# Mutational analysis of an antibody Fv against a BrnT family toxin

The target is a BrnT family toxin from the Terrabacteria group.

Target sequence: MRYNFDWDPAKEKRNIRKHKLAFRQAATIFRDPDQISVYDEDHSENEDRWITIGIDRGGILRVVVHTFEQVDDNVCEIRIISARKATDSESNQYREKII

Starting Fv, with the heavy (HC) and light (LC) chains each numbered sequentially: VH: EVKLVESGPELKKPGETVKISCKASGFTSTDFTNNWVKQAPGKGLKWMGWIKIATGEPTYADDFKGRFAFSLETSASTAYLQINNLKNEDTATYFCARYLTVVRSFIYWGQGTTLTVSS VL: DIVMTQAPATLSVTPGDRVSLSCRASQSVSGMLYWYQQKSHESPRLLLKYGKKLESGIPSRFSGSGSGSDFTLTINSVEPEDVGMYYCQNLYYLPYTFGGGTKLEIK

Predicted structure:
């Protein structure tokens, strides 16, 4: 499976300013075999939005809001919308693997 | 083309052991889970649990803790379901299914393995 | 464990009918609800994911609606090849339980 990541550069600049986190670094959470994704039912009117929690390459637990689209059997596209550090509550959910 | 091919039909007696295989081809990633699903004759689908391809870590539904074991042969892209101390109620079709863990999508199904346990 | 309840158990319909199949979860599954078709002696076929998203290659007469704990599969105009069992599945909470199924048959 190949993941093609994309994002709005303006949103990335705002995210770096607000959360000190580039989307390129946030994208590395998708290599975490223990990542957890939840469908964002409330914000998925015109596109499927997801919230994924996972450990990035630097070892920090992140929460990433993104889209997902399968473009063929072996290729998917992920557009990152926002990314931040996980809260203590989210860290507990990740550690306990509740979902 | 992504494909899951299960091993052939099994005829067993109570007390014996069976090992059902699920061979994956066309998968280019370890970000999948291999799920097992039981369907007794004339009955619905029952989720048995999964094994994470990347880690080999199994998770079992409560009814399948004990006599059931999931395993992987990573070099052969093959997942296994082993059932020990077979009982008559183990008579069923067993499906393997894989989905991508990141958003629980790309659900692919094997053709099913029929197991008959009778004296 | 989440209990998935499907209704009705059997639907007998005439080709061209619009039909709706119900799936209710004992607690919210946050849209992580999948619909399958299973024809006799076949493996399940994914129809819809996330309660509403049509899988590639599935005819547009199939659609899904609902949220939280209450979901509906609709077949806008039933065709003879739609005969079979229909299952819903929770993919939000472990264990990933299936509903008991709805049998669709032609009168």
């Amino acid at each position: 499976m190949r993941y093609n990541f994309d994002w709005d550069p303006a949103k990335e600049k705002r995210n770096i300013r607000k959360h000190k986190l580039a989307f390129r670094q946030a994208a590395t959470i998708f290599r975490d075999p223990d990542q957890i994704s939840v469908y964002d039912e409330d914000h998925s009117e015109n596109e499927d939005r997801w919230i994924t929690i996972g450990i990035d390459r630097g070892g920090i637990l992140r929460v990433v809001v993104h889209t997902f689209e399968q473009v063929d059997d072996n290729v998917c596209e992920i557009r990152i919308i926002s990314a931040r550090k996980a809260t203590d509550s989210e860290s507990n959910q990740y550690r306990e693997k509740i979902i | 083309e992504v494909k899951l091919v299960e091993s052939g039909p099994e005829l067993k007696k109570p007390g014996e052991t069976v090992k059902i295989s699920c061979k994956a081809s066309g998968f280019t990633s370890t970000d999948f889970t291999n799920n097992w699903v039981k369907q007794a004759p004339g009955k619905g689908l029952k989720w048995m649990g999964w094994i994470k391809i990347a880690t080999g870590e199994p998770t079992y539904a409560d009814d399948f803790k004990g006599r059931f074991a999931f395993s992987l042969e990573t070099s052969a892209s093959t997942a296994y379901l082993q059932i020990n101390n077979l009982k008559n109620e183990d008579t069923a079709t067993y499906f393997c299914a894989r989905y991508l863990t990141v958003v629980r999508s790309f659900i692919y199904w094997g053709q099913g393995t029929t197991l008959t346990v009778s004296s | 464990d989440i209990v998935m309840t499907q209704a009705p158990a059997t639907l007998s319909v005439t080709p061209g009918d619009r039909v709706s199949l119900s799936c209710r979860a004992s607690q919210s599954v946050s849209g992580m609800l999948y619909w399958y078709q299973q024809k006799s002696h076949e493996s399940p076929r994914l129809l819809l994911k996330y309660g509403k998203k049509l899988e590639s290659g599935i005819p547009s007469r199939f659609s899904g609606s609902g949220s939280g704990s209450d979901f509906t599969l609709t077949i806008n105009s039933v065709e003879p090849e739609d005969v079979g069992m229909y299952y819903c599945q929770n993919l939000y909470y472990l264990p990933y339980t299936f509903g008991g199924g709805t049998k669709l048959e032609i009168k």

All structures and effects described here are computed predictions, and none has been tested by experiment.

## 1. LC L94I

LC L94, in CDR-L3, has no stable contact with the target. The L94I mutation is predicted to spare affinity. Isoleucine only grazes target I98, so exchanging these similar hydrophobic side chains probably matters little at the rim of the interface. The starting design remains the current lead.

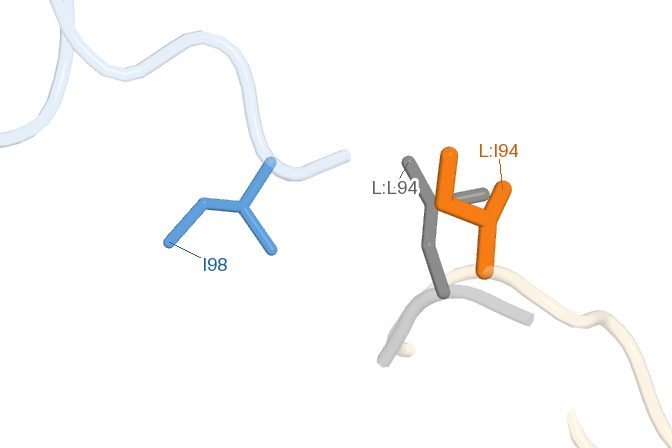
LC L94I near target I98, with the old side chain gray, the new one orange and target residues blue. These views use one predicted model apiece and draw its polar contacts as dashes; the discussion ignores those that don't recur across predictions.

## 2. LC Y92N

LC Y92, also in CDR-L3, rests against target V38 and I99. In the model, Y92N seems to leave affinity about intact. Asparagine scarcely reaches either residue, and LC K52 loses its hydrogen bond to the backbone of target S44. These contacts apparently contribute little in this design. The mutation is not kept.

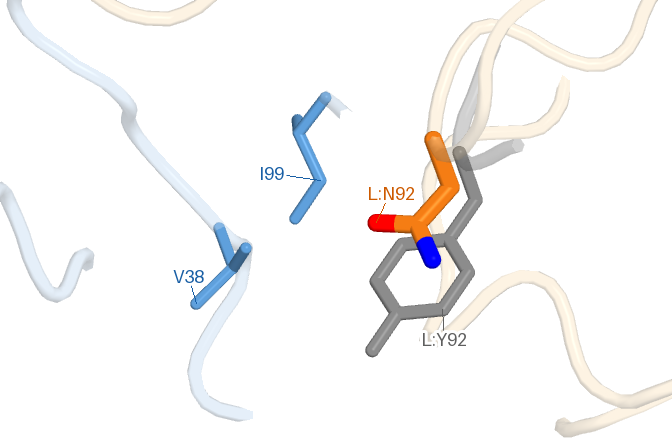
LC Y92N with target V38 and I99.

## 3. HC L100Y

HC L100, in CDR-H3, lies against target M1, Y3 and F68. Swapping in L100Y is expected to leave the Fv a weaker binder. Tyrosine retains these partners and hydrogen-bonds to target Y3, while LC M32 gains contact with target V38 and LC K52 loses its bond to target S44. A rigid ring with a polar tip may fit this largely hydrophobic patch less well than leucine, despite the added bond. Leucine stays.

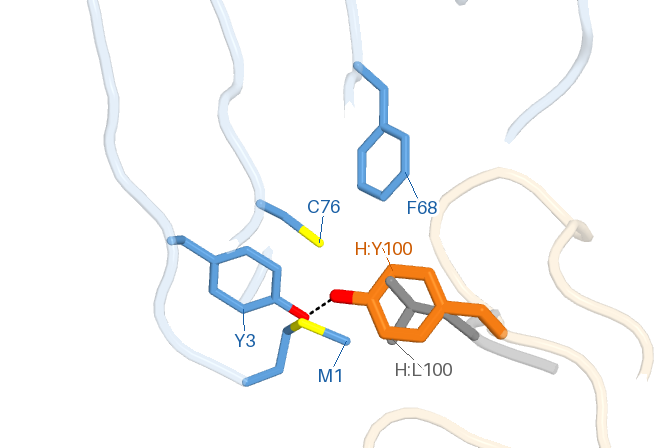
HC L100Y among target M1, Y3, F68 and C76.

## 4. HC D31N

HC D31, in CDR-H1, forms a hydrogen bond with target Y3. Probably, D31N leaves the Fv binding less tightly in the modelled complex. Asparagine preserves that bond, but the backbone of LC G68 loses one to target E41. Because the mutation keeps the size and removes the charge, the likely cost is a lost attraction to the nearby target R31. Aspartate is retained.

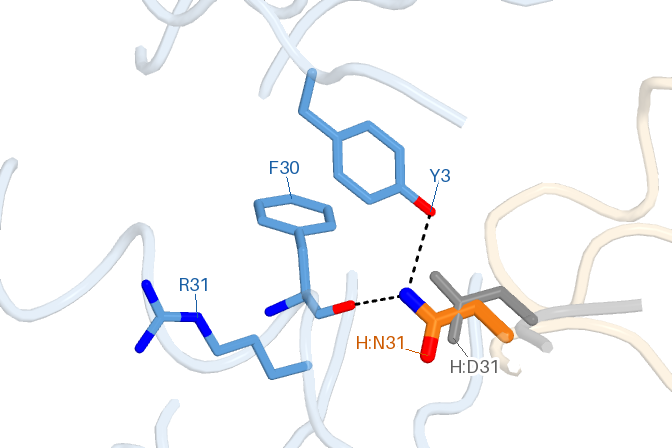
HC D31N with target Y3, F30 and R31.

## 5. HC R104G + LC Y93N

HC R104, in CDR-H3, hydrogen-bonds to the backbone of target S37, whereas LC Y93, in CDR-L3, makes no lasting contact. Within the Fv, the combined change decreases predicted affinity. Glycine has no steady partner, although LC N93 and the backbone of LC Y92 both gain hydrogen bonds to target K97. Losing the arginine and loosening CDR-H3 could outweigh these gains, but the two mutations cannot be judged separately. Neither is carried forward.

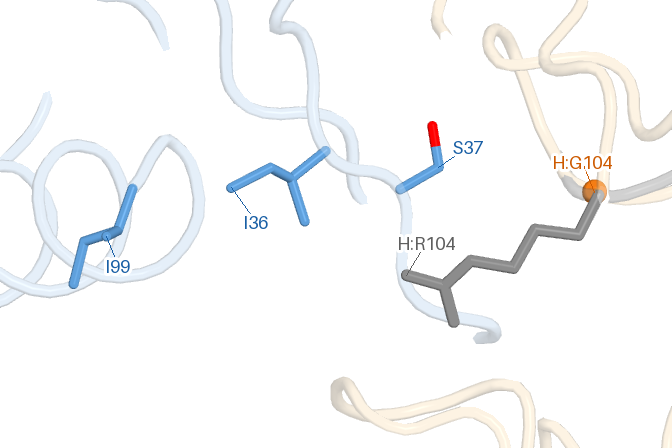
HC R104G with target I36, S37 and I99.

## 6. HC G26Q

HC G26, in CDR-H1, only brushes target N74. The G26Q mutation leaves computed affinity essentially unchanged. Glutamine finds no regular partner. Elsewhere, the HC E1 backbone bonds to target D73, HC V103 meets target S37, and LC K52 trades its bond to target S44 for packing against target Y39. The position appears too peripheral to matter much, and the current lead stands.

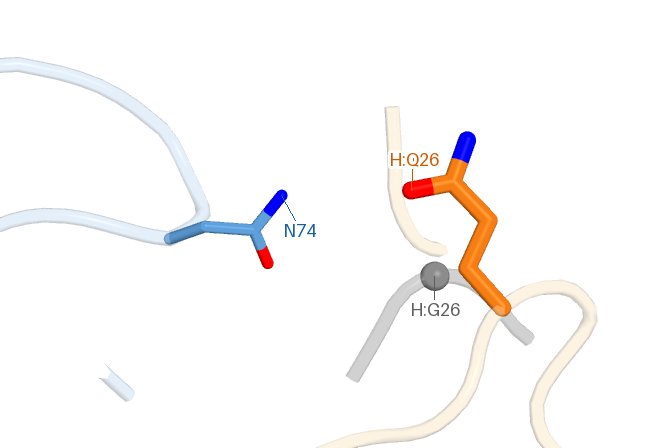
HC G26Q beside target N74.

## 7. LC M32F

LC M32, in CDR-L1, sits against the aromatic side chains of target Y39 and W50. M32F seems to diminish predicted affinity sharply. The Fv can no longer be placed on the target with confidence, so no new contacts can be assigned. Flexible methionine may adapt to this aromatic surface in a way that a rigid phenyl ring cannot. The mutation is discarded.

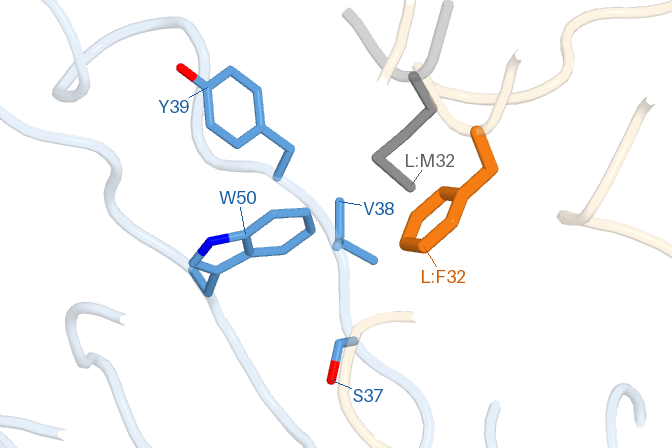
LC M32F with target S37, V38, Y39 and W50.

## 8. HC T101N + LC L94G

HC T101, in CDR-H3, makes glancing contact with target S37, and LC L94 has no consistent partner. Swapping in T101N + L94G is predicted to make the Fv a stronger binder. The new residues touch the target only lightly, asparagine at P33 and Q35 and glycine at K97.

The larger changes lie elsewhere. LC S30 now packs against target V38 and forms a backbone-to-backbone hydrogen bond with target Y39, and HC V103 reaches target S37. Meanwhile, HC T55 leaves target P33, and HC F106 leaves target F68 and C76. The pair may let the loops settle more favorably along the target strand containing S37 to Y39, though neither mutation can be credited alone. Both enter the current lead.

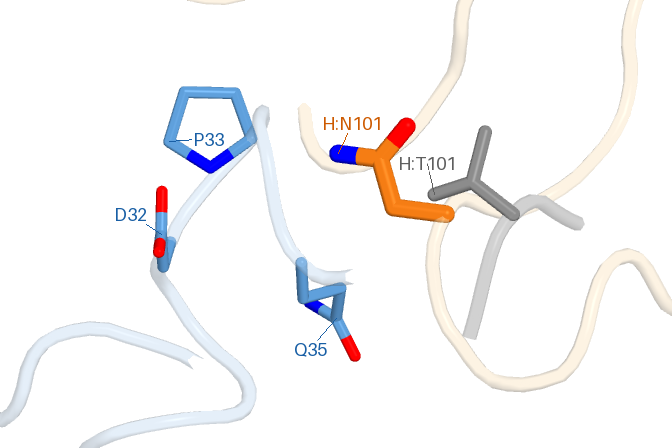
HC T101N with target D32, P33 and Q35.

## 9. HC E57K

HC E57, in CDR-H2, has no steady contact in the current lead, although in the starting design it lies close to the like-charged target D34. Probably, E57K leaves the Fv binding more tightly, according to the prediction. Lysine also lacks a direct partner, but HC K52 gains a hydrogen bond to the backbone of target P33. Reversing the charge plausibly replaces repulsion from this acidic loop with longer-range attraction. The mutation joins the current lead.

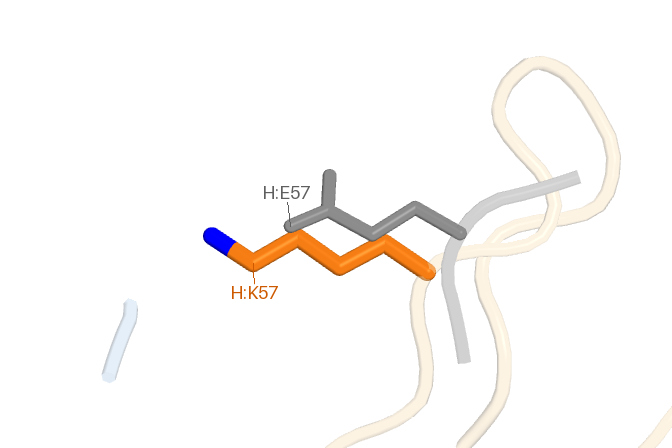
HC E57K, with no target residue close enough to be drawn.

## 10. LC S30L

LC S30, in CDR-L1, contacts target V38 and pairs its backbone with that of target Y39. Within the Fv, the S30L change increases modelled affinity. Leucine keeps both interactions and adds no new partner. The backbone bond needs no particular side chain, so the benefit probably comes from covering the hydrophobic valine more fully. S30L is carried forward.

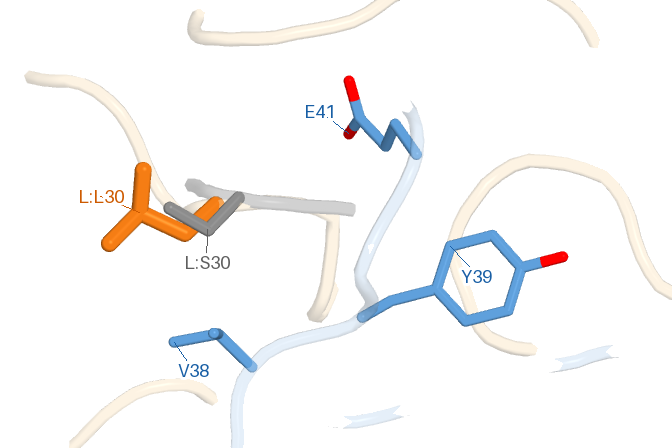
LC S30L with target V38, Y39 and E41.

## 11. LC K53S

LC K53, in CDR-L2, lies against target D48 and forms a salt bridge with it. The K53S mutation severely compromises predicted affinity. Serine, short and uncharged, hardly reaches the aspartate. With no other contact changing, the lost ion pair and its accompanying packing are the likely cause. Lysine remains in place.

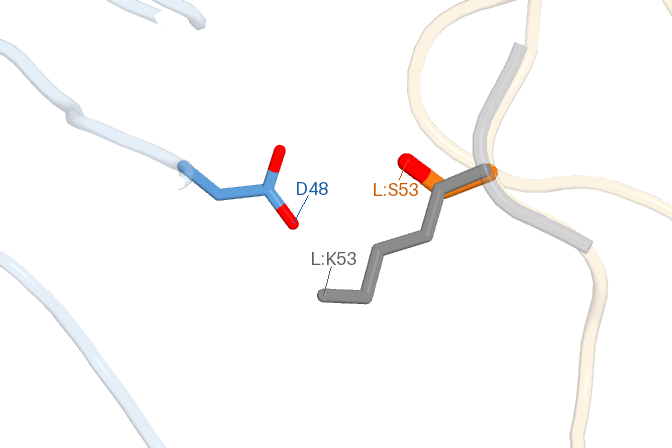
LC K53S opposite target D48.

## 12. HC L100Y

In the current lead, HC L100 packs against target M1 and F68. On this background, L100Y seems to diminish computed affinity greatly. Tyrosine holds these contacts and again touches and hydrogen-bonds to target Y3. Around it, CDR-H1 rearranges: HC D31 stops packing against target Y3, HC F32 leaves target M1, and the bond to the M1 backbone passes from HC S29 to HC T28. As in trial 3, the ring appears to fit poorly, here perhaps by displacing its neighbors. The current lead is unchanged.

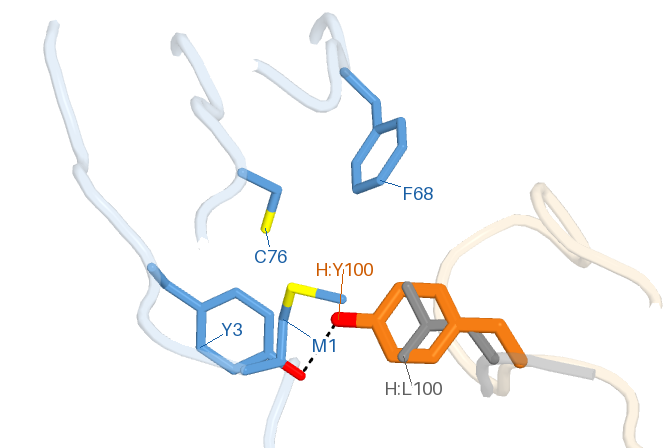
HC L100Y in the current lead, with target M1, Y3, F68 and C76.

## 13. HC D31I + LC Y93F

HC D31 now packs against target M1, Y3 and R31, with a hydrogen bond to Y3 and a salt bridge to R31. LC Y93 leans on target K97. Swapping in D31I + Y93F is expected to leave the Fv a much weaker binder. No reliable binding arrangement emerges. Isoleucine can make neither of the aspartate's polar interactions, which makes it the likelier cause in light of trial 4, but removing the tyrosine hydroxyl may also contribute. Both mutations are dropped.

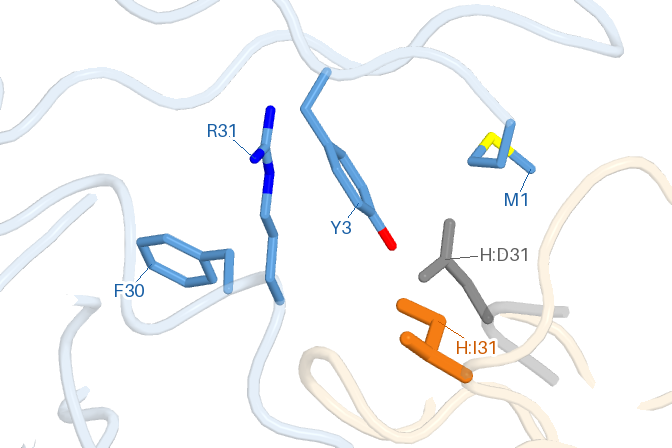
HC D31I with target M1, Y3, F30 and R31.

## 14. HC F32L

HC F32, in CDR-H1, rests on target M1. Probably, F32L leaves the Fv binding far less tightly in the model. Leucine makes no sustained contact, HC R104 loses its bond to the backbone of target Q35, and LC Y92 leaves target I36. New contacts from HC T55 to target P33 and from the HC V103 backbone to target S37 apparently fail to compensate. The aromatic ring may both cover the methionine and brace the neighboring loops. Phenylalanine is kept.

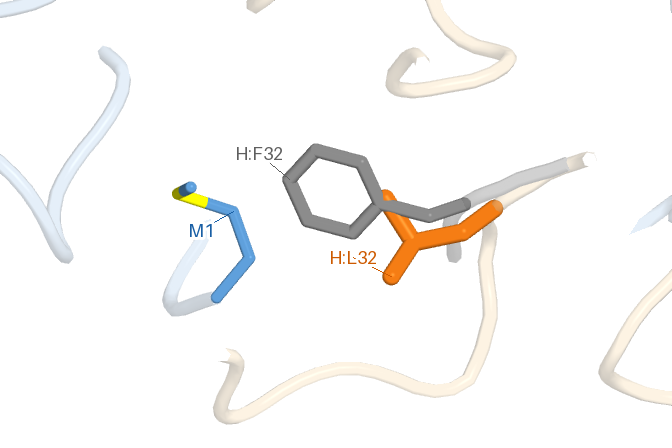
HC F32L beside target M1.

## 15. HC V102L

HC V102, in CDR-H3, nestles among target Y3, F30 and F68. Within the Fv, the V102L change markedly decreases predicted affinity. Leucine keeps these partners and also reaches target Q35, but HC D31 loses its salt bridge to target R31. Contact with the target M1 backbone shifts from HC S29 to HC T28, which also meets target N74, and HC T55 replaces HC A54 against target P33. The longer side chain probably overfills the pocket and shifts the heavy chain. Valine stays.

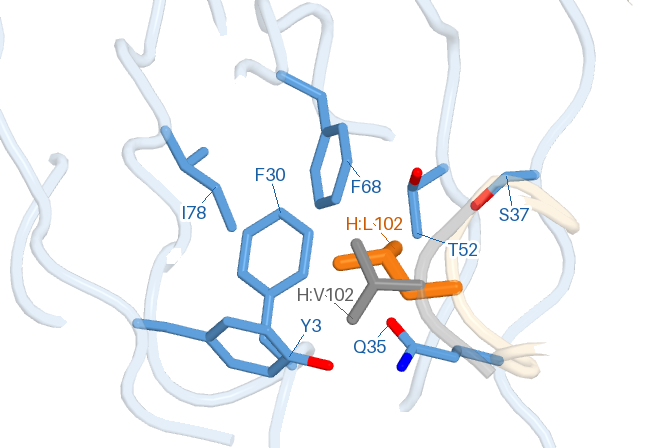
HC V102L surrounded by target Y3, F30, Q35, S37, T52, F68 and I78.

## The final design and what the target favors

The best design is the lead from trial 10, carrying HC E57K + T101N and LC S30L + L94G. It is predicted to bind far better than the starting Fv, and its interface is modelled with confidence.

Final sequence: VH: EVKLVESGPELKKPGETVKISCKASGFTSTDFTNNWVKQAPGKGLKWMGWIKIATGKPTYADDFKGRFAFSLETSASTAYLQINNLKNEDTATYFCARYLNVVRSFIYWGQGTTLTVSS VL: DIVMTQAPATLSVTPGDRVSLSCRASQSVLGMLYWYQQKSHESPRLLLKYGKKLESGIPSRFSGSGSGSDFTLTINSVEPEDVGMYYCQNLYYGPYTFGGGTKLEIK

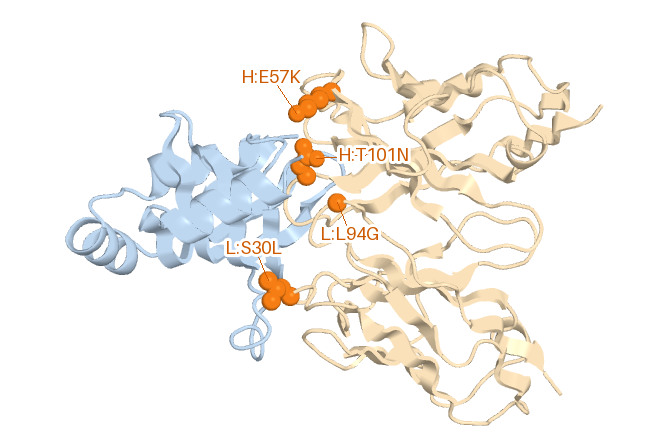
The final complex, with the target pale blue, the Fv pale orange and side chains that differ from the start as orange spheres.

The predictions favor closely fitted hydrophobic residues on the patch formed by target M1, Y3, F30 and F68: phenylalanine at HC 32, leucine at HC 100 and valine at HC 102. HC V103 and F106 also pack here in the final model, though neither is varied. Along target S37 to Y39, the preference is for leucine at LC 30, with its backbone paired to the strand, and flexible methionine at LC 32.

Around this core, the models favor complementary charge: aspartate at HC 31 for target R31 and Y3, lysine at LC 53 for target D48, and lysine over glutamate at HC 57, on the side facing target D34. HC N101 + LC G94 are supported only as a pair, and the case for HC R104 likewise rests on a paired trial. HC 26 and LC 92 tolerate the substitutions tried in the starting design.

The predictions argue against enlarging HC 100, HC 102 or LC 32, shrinking HC 32, and neutralizing either HC 31 or LC 53. An added contact or hydrogen bond is not enough to improve predicted affinity when the side chain providing it fits poorly.